Single replacements in an antibody against a YhzD-like protein, mutant by mutant

The target is a YhzD-like protein from Bacillales; the sequence used may be one domain of it.

Target sequence: MYHMTVFDLDGKVLYDEVLHANTDQEAKKVGYAWLSEHNHEDKPHRIFHTTGRLVSFKPHSFQLHQAKSS

Starting binder, an antibody Fv (H: is the heavy chain, L: the light chain, each numbered sequentially): VH: EVQLVESGGDLVKPGGSLKLSCAASRFTFSRYSMSWVRQTPDKRLEWVATILALVDITYYPDSVKGRFTISRDNAKNTLYLQMSSLRSEDTAMYYCARNERSAMKYWGQGTSVTVSS VL: DVVMTQTPLSLPVSLGDQASISCRSSQSLLGLFGGSSLHWYLQKPGQSPKVLMYKASNRASGVSDRFSGSGSGTDFTLKISRVEAEDLGVYFCSQTYSLPYTFGAGTKLELK

In silico complex, binder last:
């Protein structure tokens, strides 16, 4: 089972749900599609397996350096 | 506002096939995940299929997996459900729905499918 | 599969009554930050279902503040502070935490 969390730049939770996937690659595909669908590619996120294994990560500080606007 | 109009429901015999359509308008169709949900004669709701936006990923419950195929044509703003090997338990009103925040936020009016000898 | 159990299945009311509908899931629907993948729909007579609440406690656009949702994990409640005629119909809960997505059997809100 996989999970994704997405935050806005102010720390508000934009997404906190299970990703329905059977592999790490499928979980990234599903999660990135959601980010694109909602125009949140520039937002901090985590995708992880429920065992704790990190699959994808985008940090807050990286996004601040990108100078992206919402 | 968001408009979803299903069509293609019919009376079919067991073992038959049928293709349902859902015409979408008043939103950017290609950007949204879509689902089919059916309501059986006893008024229970059953999720049937989901197709994700922007990727080639579909989900089905075991009850229809291998018999039903959800697809979309983004150029025509149309969602489809190809049904084969139909059974009497597939008799239902079939709704298409647009997903948002995992919920099925907007629903069409439905199209009726009856599977009977 | 996650089984969704609604109680009561039929809820007779008078207009102006407070109403409360329960939904219990066979597994926790809880997200990491306290949200639950539990949604409520209303199907009015002769109509298709319409989303009422999403993620347990968030009202969908255009839904009266007479509706409130509460609960987390496995136990959820929908409350209507003052029932109006437009509220009559069948209420369904559903979960999108786990595949297959599943619905409760429905609660029919009807006049006494």
């Amino acid at each position: 089972m996989y999970h994704m969390t997405v935050f806005d730049l102010d720390g508000k939770v934009l997404y906190d749900e299970v990703l329905h996937a059977n592999t790490d690659q499928e979980a990234k595909k599903v999660g990135y599609a959601w980010l694109s669908e909602h125009n949140h590619e520039d937002k901090p996120h985590r995708i992880f397996h429920t065992t704790g294994r990190l699959v994808s990560f985008k940090p807050h500080s990286f996004q601040l350096h990108q100078a992206k606007s919402s | 506002e968001v408009q979803l109009v299903e069509s293609g429901g019919d009376l079919v015999k067991p073992g038959g096939s049928l293709k349902l359509s859902c015409a979408a308008s008043r939103f950017t169709f290609s950007r949204y995940s879509m689902s089919w949900v059916r309501q059986t004669p006893d008024k229970r709701l059953e999720w049937v299929a989901t197709i994700l936006a922007l990727v080639d990923i579909t989900y089905y419950p075991d009850s229809v997996k291998g018999r039903f195929t959800i697809s979309r044509d983004n150029a025509k703003n149309t969602l489809y459900l190809q049904m084969s090997s139909l059974r009497s338990e597939d008799t239902a009103m079939y709704y298409c729905a647009r997903n948002e925040r995992s919920a099925m936020k907007y629903w069409g009016q439905g199209t009726s499918v009856t599977v009977s000898s | 599969d996650v089984v969704m159990t609604q109680t009561p299945l039929s809820l007779p009311v008078s207009l102006g009554d407070q109403a409360s509908i329960s939904c219990r899931s066979s597994q926790s629907l809880l997200g990491l930050f306290g949200g639950s993948s539990l949604h409520w729909y209303l199907q009015k007579p002769g109509q298709s279902p319409k989303v009422l609440m999403y993620k347990a406690s968030n009202r969908a656009s255009g839904v009266s503040d007479r509706f409130s949702g509460s609960g987390s994990g496995t136990d959820f409640t929908l409350k209507i502070s003052r029932v109006e005629a437009e509220d009559l119909g069948v209420y369904f809960c559903s979960q999108t935490y786990s595949l297959p997505y599943t619905f409760g059997a429905g609660t029919k809100l009807e006049l006494k």

Structures and outcomes here are all computed: each effect is a structure prediction model's rating of the interface, and no experiment has confirmed any of them.

1. The first mutant carries S to Y at position H:102, in CDR-H3. After this replacement, the binder is predicted to show parity in affinity with the running best, which here is the starting design, so H:S102 stays. The serine hydrogen-bonds to the target's E17. The tyrosine gives that up, bonds to the backbone of L14 instead and rests against Y15 and E17. Nearby, H:R101 picks up a hydrogen bond to the target's H40 and L:S37 one to E17. A likely reading is that the larger aromatic surface roughly pays for the lost serine contact, and no more.

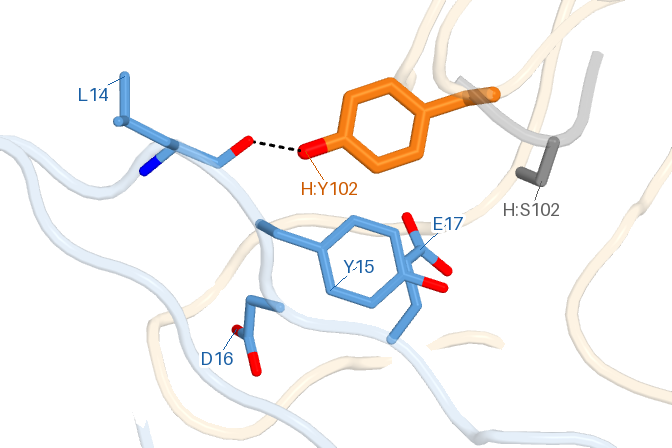
Close-up of S to Y at position H:102, with the old side chain in gray, the new one in orange and the target's L14, Y15, D16 and E17 in blue. Throughout, dashed lines are the polar contacts of just the one model drawn; some don't hold up in repeat predictions, and the text doesn't count them.

2. Next comes S to K at position H:33, in CDR-H1. It is binding to the target that is assessed for this variant, and it is predicted to bind as strongly as the running best, which remains unchanged. The serine only grazes the target's E37. Lysine carries a positive charge that could suit that glutamate, yet it settles into no lasting contact in the model, and neighboring H:R31 loses its hydrogen bond to the backbone of S36. Having the right charge near E37 is apparently not enough if the side chain doesn't engage it.

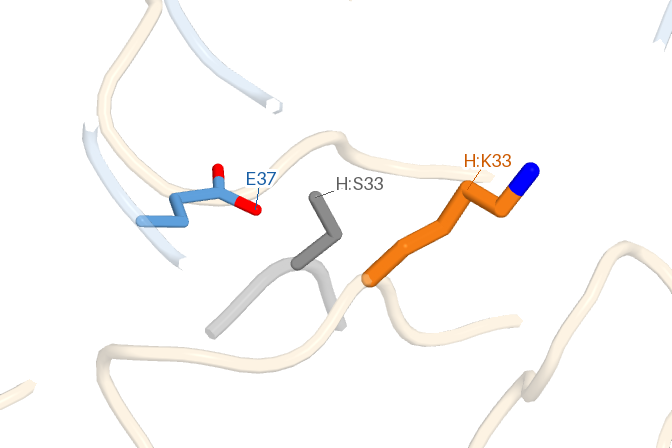
Close-up of S to K at position H:33, with the target's E37.

3. This mutant has R to W at position H:101, in CDR-H3. The replacement probably makes no difference to binding, going by the prediction, and the arginine is kept. H:R101 has only a marginal contact with the target's E17. The tryptophan swaps that for a place against Y15, one aromatic ring near another. The added contact looks favorable on paper, but the predicted binding doesn't reflect it, and the contacts don't say why.

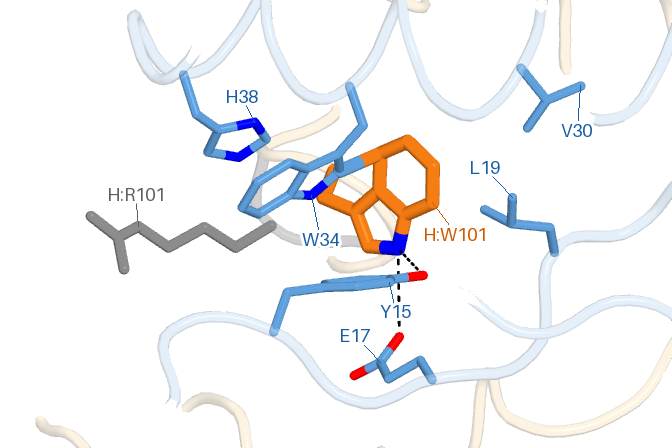
Close-up of R to W at position H:101, the old binder laid onto the new pose, with the target's Y15, E17, L19, V30, W34 and H38.

4. Here the replacement is D to Q at position H:56, in CDR-H2. For this variant, the interface with the target is predicted to bind worse, so H:D56 stays. The aspartate makes no lasting contact with the target, and the model can't place the glutamine with any certainty. The swap removes a negative charge, but the contacts don't explain the loss.

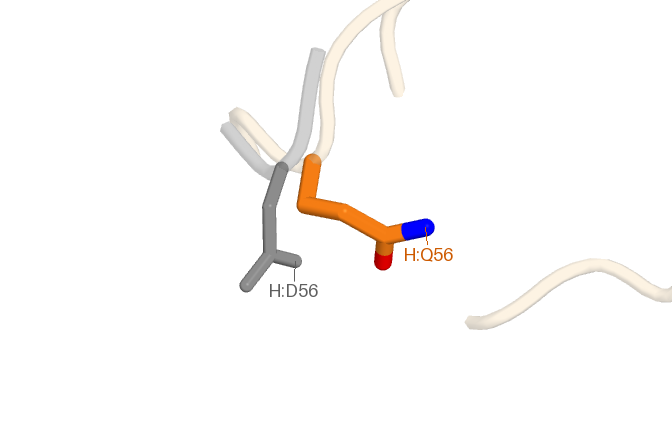
Close-up of D to Q at position H:56, where no target residue is close enough to be drawn.

5. In CDR-L3, L to I at position L:99 is a swap between two greasy side chains of equal size. After it, the binder is predicted to show parity in affinity with the running best, and the leucine is retained. Both residues sit against the target's H20. The likely reason for the tie is that the isoleucine offers much the same hydrophobic surface.

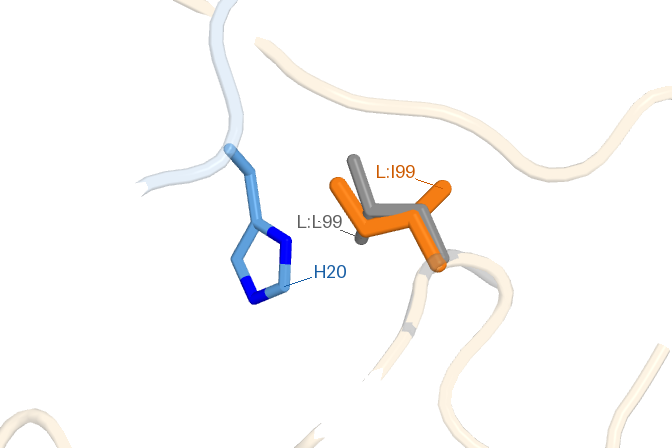
Close-up of L to I at position L:99, with the target's H20.

6. Back in CDR-H1, this mutant has S to R at position H:33. It is again binding to the target that is assessed, and the variant is predicted to bind more strongly than the running best. It becomes the new running best, so H:33 is arginine from here on. Where the serine only grazes the target's E37, the arginine lies against it and forms a salt bridge, and H:A53 now touches E37 too. Opposite charges plausibly account for the gain. Lysine has the same charge but makes no such contact in mutant 2, so the engagement seems to matter as well as the charge.

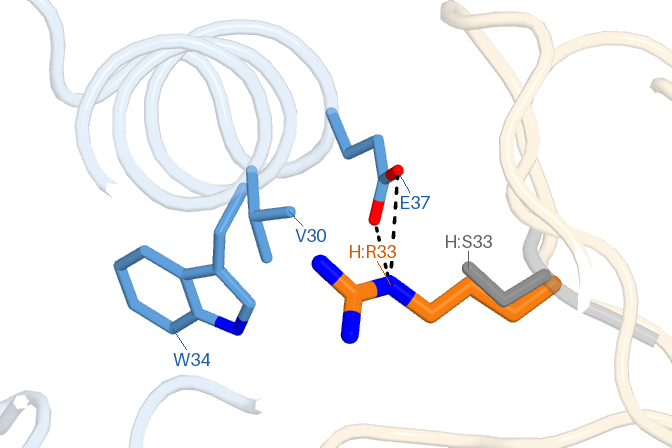
Close-up of S to R at position H:33, with the target's V30, W34 and E37.

7. This one is R to N at position H:31, also in CDR-H1. The replacement probably impairs binding, according to the prediction, and H:R31 is kept. The arginine does a lot of work: it hydrogen-bonds to the backbone of the target's S36 and E37, bonds to N39 and lies along E37. Asparagine is polar but shorter and uncharged, and only a slight brush with E37 remains. Its lack of reach is the probable cause.

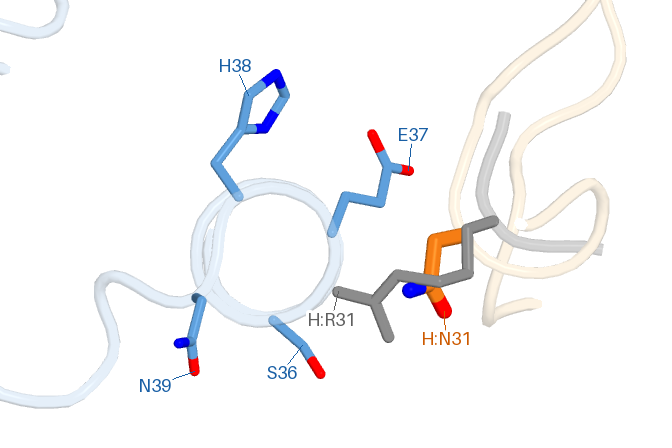
Close-up of R to N at position H:31, with the target's S36, E37, H38 and N39.

8. In CDR-L1, the replacement is F to W at position L:33. For this variant, the interface with the target is predicted to bind worse, and the phenylalanine stays. L:F33 nestles among the target's T5, F7, V13 and D16, and its backbone hydrogen-bonds to D16. Tryptophan keeps only T5 and D16 as packing partners and loses the backbone bond. Both side chains are aromatic, so the extra bulk is the likelier problem.

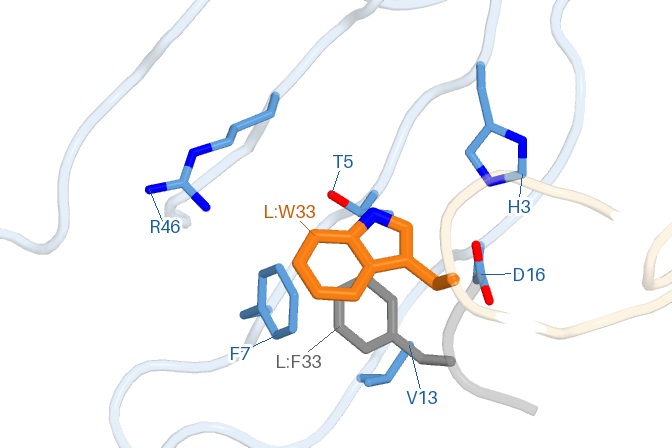
Close-up of F to W at position L:33, with the target's H3, T5, F7, V13, D16 and R46.

9. Position H:31 comes up again, this time as R to S. After this replacement, the binder is predicted to show a loss in affinity relative to the running best, so the arginine remains. As with asparagine, the hydrogen bonds to S36, E37 and N39 vanish and just a light touch on E37 is left. Two small, uncharged residues fail here in the same way, which suggests that this spot depends on arginine's length, its charge or both.

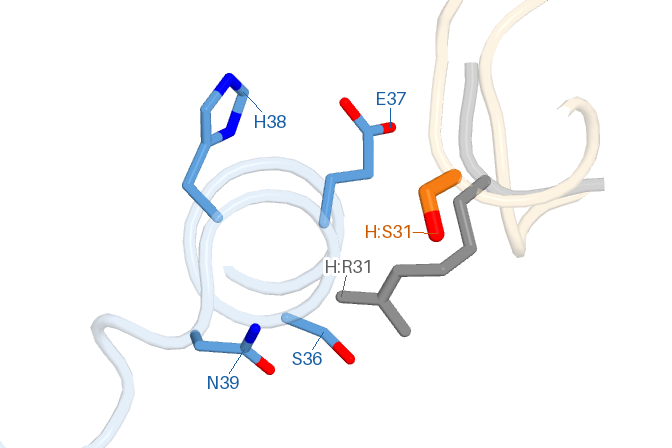
Close-up of R to S at position H:31, with the target's S36, E37, H38 and N39.

10. This mutant has G to R at position L:31, in CDR-L1. It is predicted to bind the target less strongly than the running best, and the glycine is kept. That is odd at first sight. The glycine only skims the target's D16, while the arginine hydrogen-bonds to D16's backbone, lies against that residue and forms a salt bridge with E17; L:Y97 also reaches M1. The contacts all point the other way, so they don't explain the loss. A new ion pair is no guarantee of a better prediction.

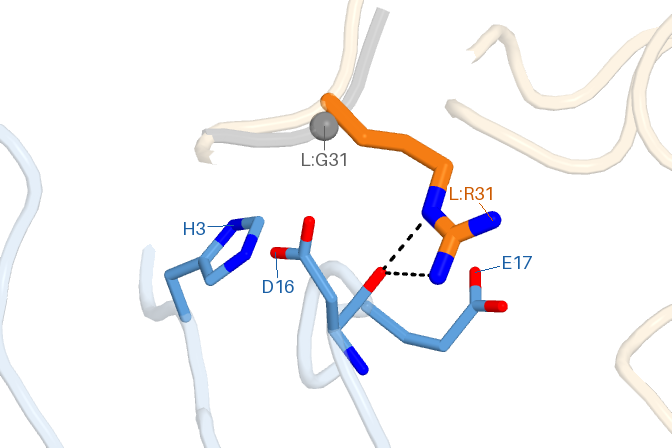
Close-up of G to R at position L:31, with the target's H3, D16 and E17.

11. In CDR-H3, the replacement is R to K at position H:101. It probably makes no difference to binding, as predicted, and the arginine stays. In the running best, H:R101 is only marginally in touch with the target's W34 and H38, and the lysine keeps a similarly faint contact with H38. One positively charged residue replaces another and neither is much engaged, which fits the tie.

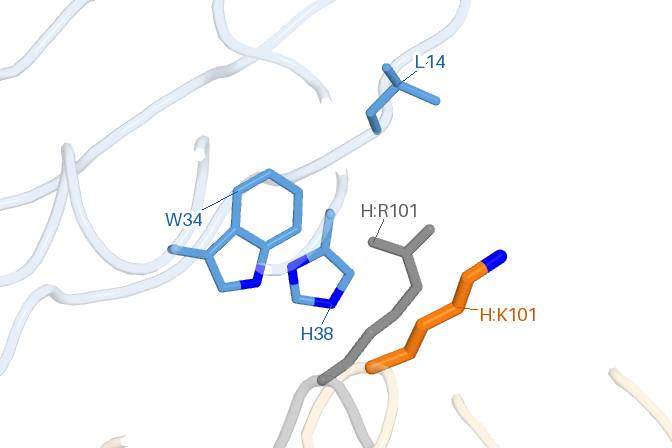
Close-up of R to K at position H:101, with the target's L14, W34 and H38.

12. The same position now goes from R to N. For the H:101 asparagine variant, the interface with the target is predicted to bind better, and this replacement is carried forward. The asparagine sits against the target's Y15 and hydrogen-bonds to W34. Around it, L:K55 trades its salt bridge with E17 for a hydrogen bond to the backbone of D16, and L:Y97 reaches M1. Tryptophan also touches Y15 in mutant 3 without any gain, so the small polar side chain's bond to W34 may be what helps, though the shifts in the light chain could contribute.

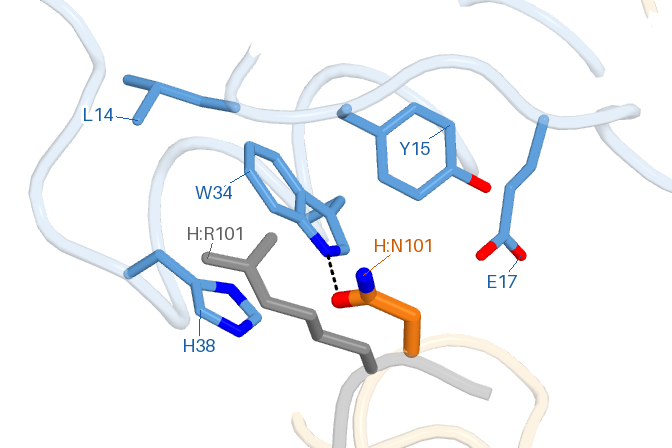
Close-up of R to N at position H:101, with the target's L14, Y15, E17, W34 and H38.

13. Next is L to E at position L:99, in CDR-L3. After this replacement, the binder is predicted to show a large loss in affinity relative to the running best, and the leucine stays. Glutamate still sits against the target's H20, so the contact alone doesn't reveal the damage. Isoleucine is tolerated here, so the likely culprit is a negative charge where a hydrophobic side chain belongs.

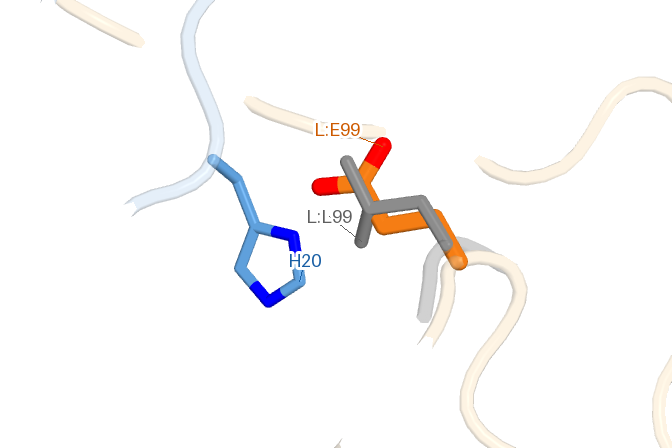
Close-up of L to E at position L:99, with the target's H20.

14. In CDR-L1, this mutant has L to I at position L:32. The variant is predicted to bind the target as strongly as the running best, which doesn't change. The leucine rests against the target's F48; the isoleucine does too, and adds H3. Similar size and greasiness probably explain why so little happens.

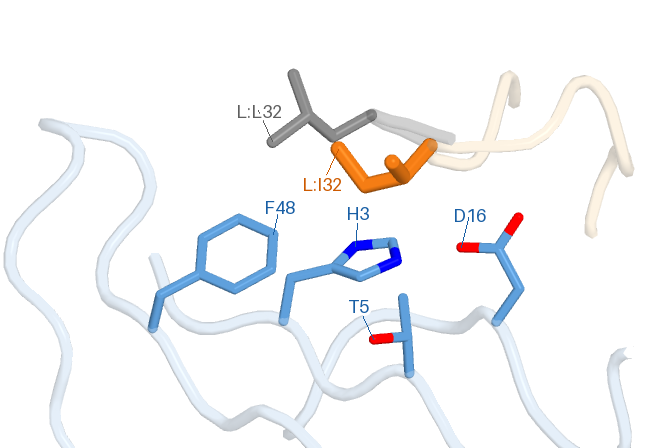
Close-up of L to I at position L:32, with the target's H3, T5, D16 and F48.

15. In CDR-H2, the replacement is L to F at position H:54. It probably makes no difference to binding, by the model's prediction, and the leucine is kept. Both side chains lie against the target's S36 and E37. Elsewhere, H:N101 loses its contacts with Y15 and W34, while L:K55 exchanges its bond to D16's backbone for a salt bridge with E17. These changes may offset one another, but the contacts can't settle it.

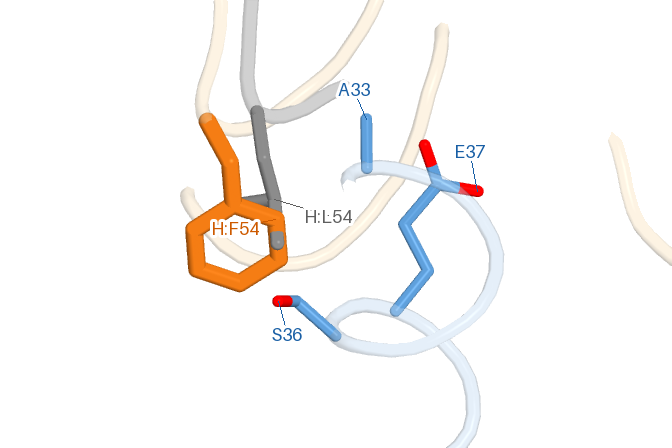
Close-up of L to F at position H:54, with the target's A33, S36 and E37.

16. Position L:31 returns, now as G to L. For this variant, the interface with the target is predicted to bind better, and the leucine joins the running best. The glycine merely brushes the target's H3, whereas the leucine sits against both H3 and D16, and L:K55 regains its salt bridge with E17. Arginine does worse here despite its polar contacts, so the position seems to favor a hydrophobic side chain over a charged one.

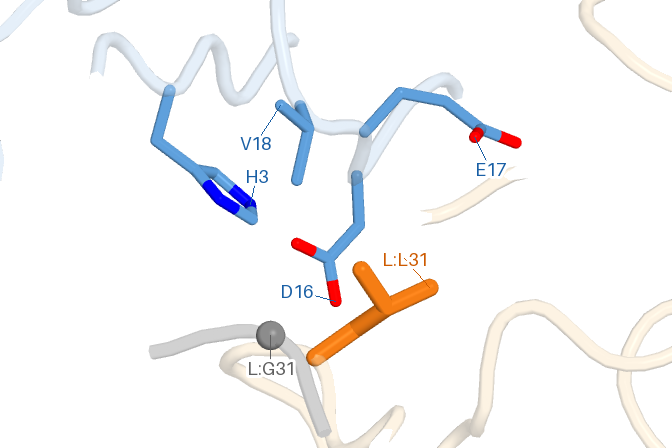
Close-up of G to L at position L:31, with the target's H3, D16, E17 and V18.

17. The last mutant has Y to D at position H:59, in CDR-H2. After this replacement, the binder is predicted to show a large loss in affinity relative to the running best, so H:Y59 stays. The tyrosine lies against the target's H20 and hydrogen-bonds to its backbone; the aspartate barely reaches it. H:R31 also loses its bond to the backbone of S36, and a new backbone hydrogen bond from L:Y97 to H20 doesn't make up for this. Losing the large aromatic side chain is the probable main cause.

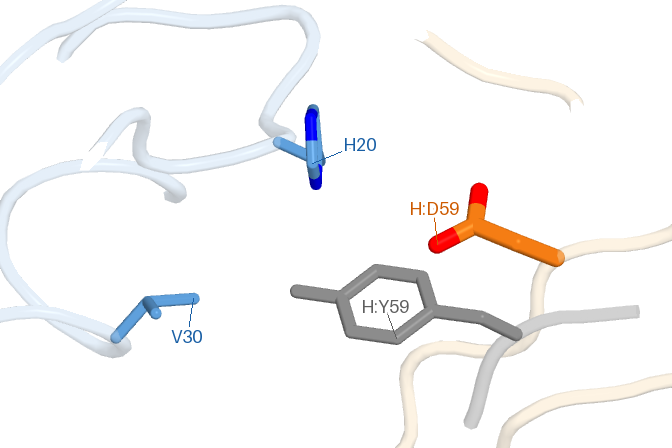
Close-up of Y to D at position H:59, with the target's H20 and V30.

The overall best is therefore mutant 16, which carries H:R33, H:N101 and L:L31. It is predicted to bind far better than the starting design, with moderate confidence in the modelled interface.

Final design: VH: EVQLVESGGDLVKPGGSLKLSCAASRFTFSRYRMSWVRQTPDKRLEWVATILALVDITYYPDSVKGRFTISRDNAKNTLYLQMSSLRSEDTAMYYCARNENSAMKYWGQGTSVTVSS VL: DVVMTQTPLSLPVSLGDQASISCRSSQSLLLLFGGSSLHWYLQKPGQSPKVLMYKASNRASGVSDRFSGSGSGTDFTLKISRVEAEDLGVYFCSQTYSLPYTFGAGTKLELK

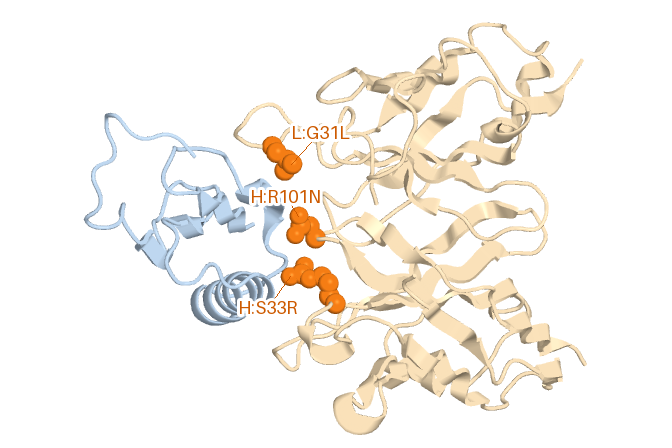
The whole final complex, with the target in pale blue, the binder in pale orange and the side chains that differ from the start as orange spheres.

So what does this target want from a binder? The predictions favor arginine at H:31, where it holds the S36 to N39 stretch; short, uncharged side chains lose that grip. They favor arginine over lysine or serine at H:33, facing E37, though the final model no longer shows a lasting contact there, so the reason is less secure than the result. Around H20, they favor keeping the tyrosine at H:59 and a greasy leucine or isoleucine at L:99, and avoiding an acid at either position. L:33 wants phenylalanine, not the bulkier tryptophan, and L:31 prefers leucine to glycine or arginine. At H:101, asparagine does best, while arginine, lysine and tryptophan look interchangeable. H:102, H:54 and L:32 tolerate the one swap tried at each, and H:D56 is best left alone, for reasons the contacts don't show. Above all, don't count on added contacts or charge pairs by themselves: the arginine at L:31 gains both and is still predicted to bind worse.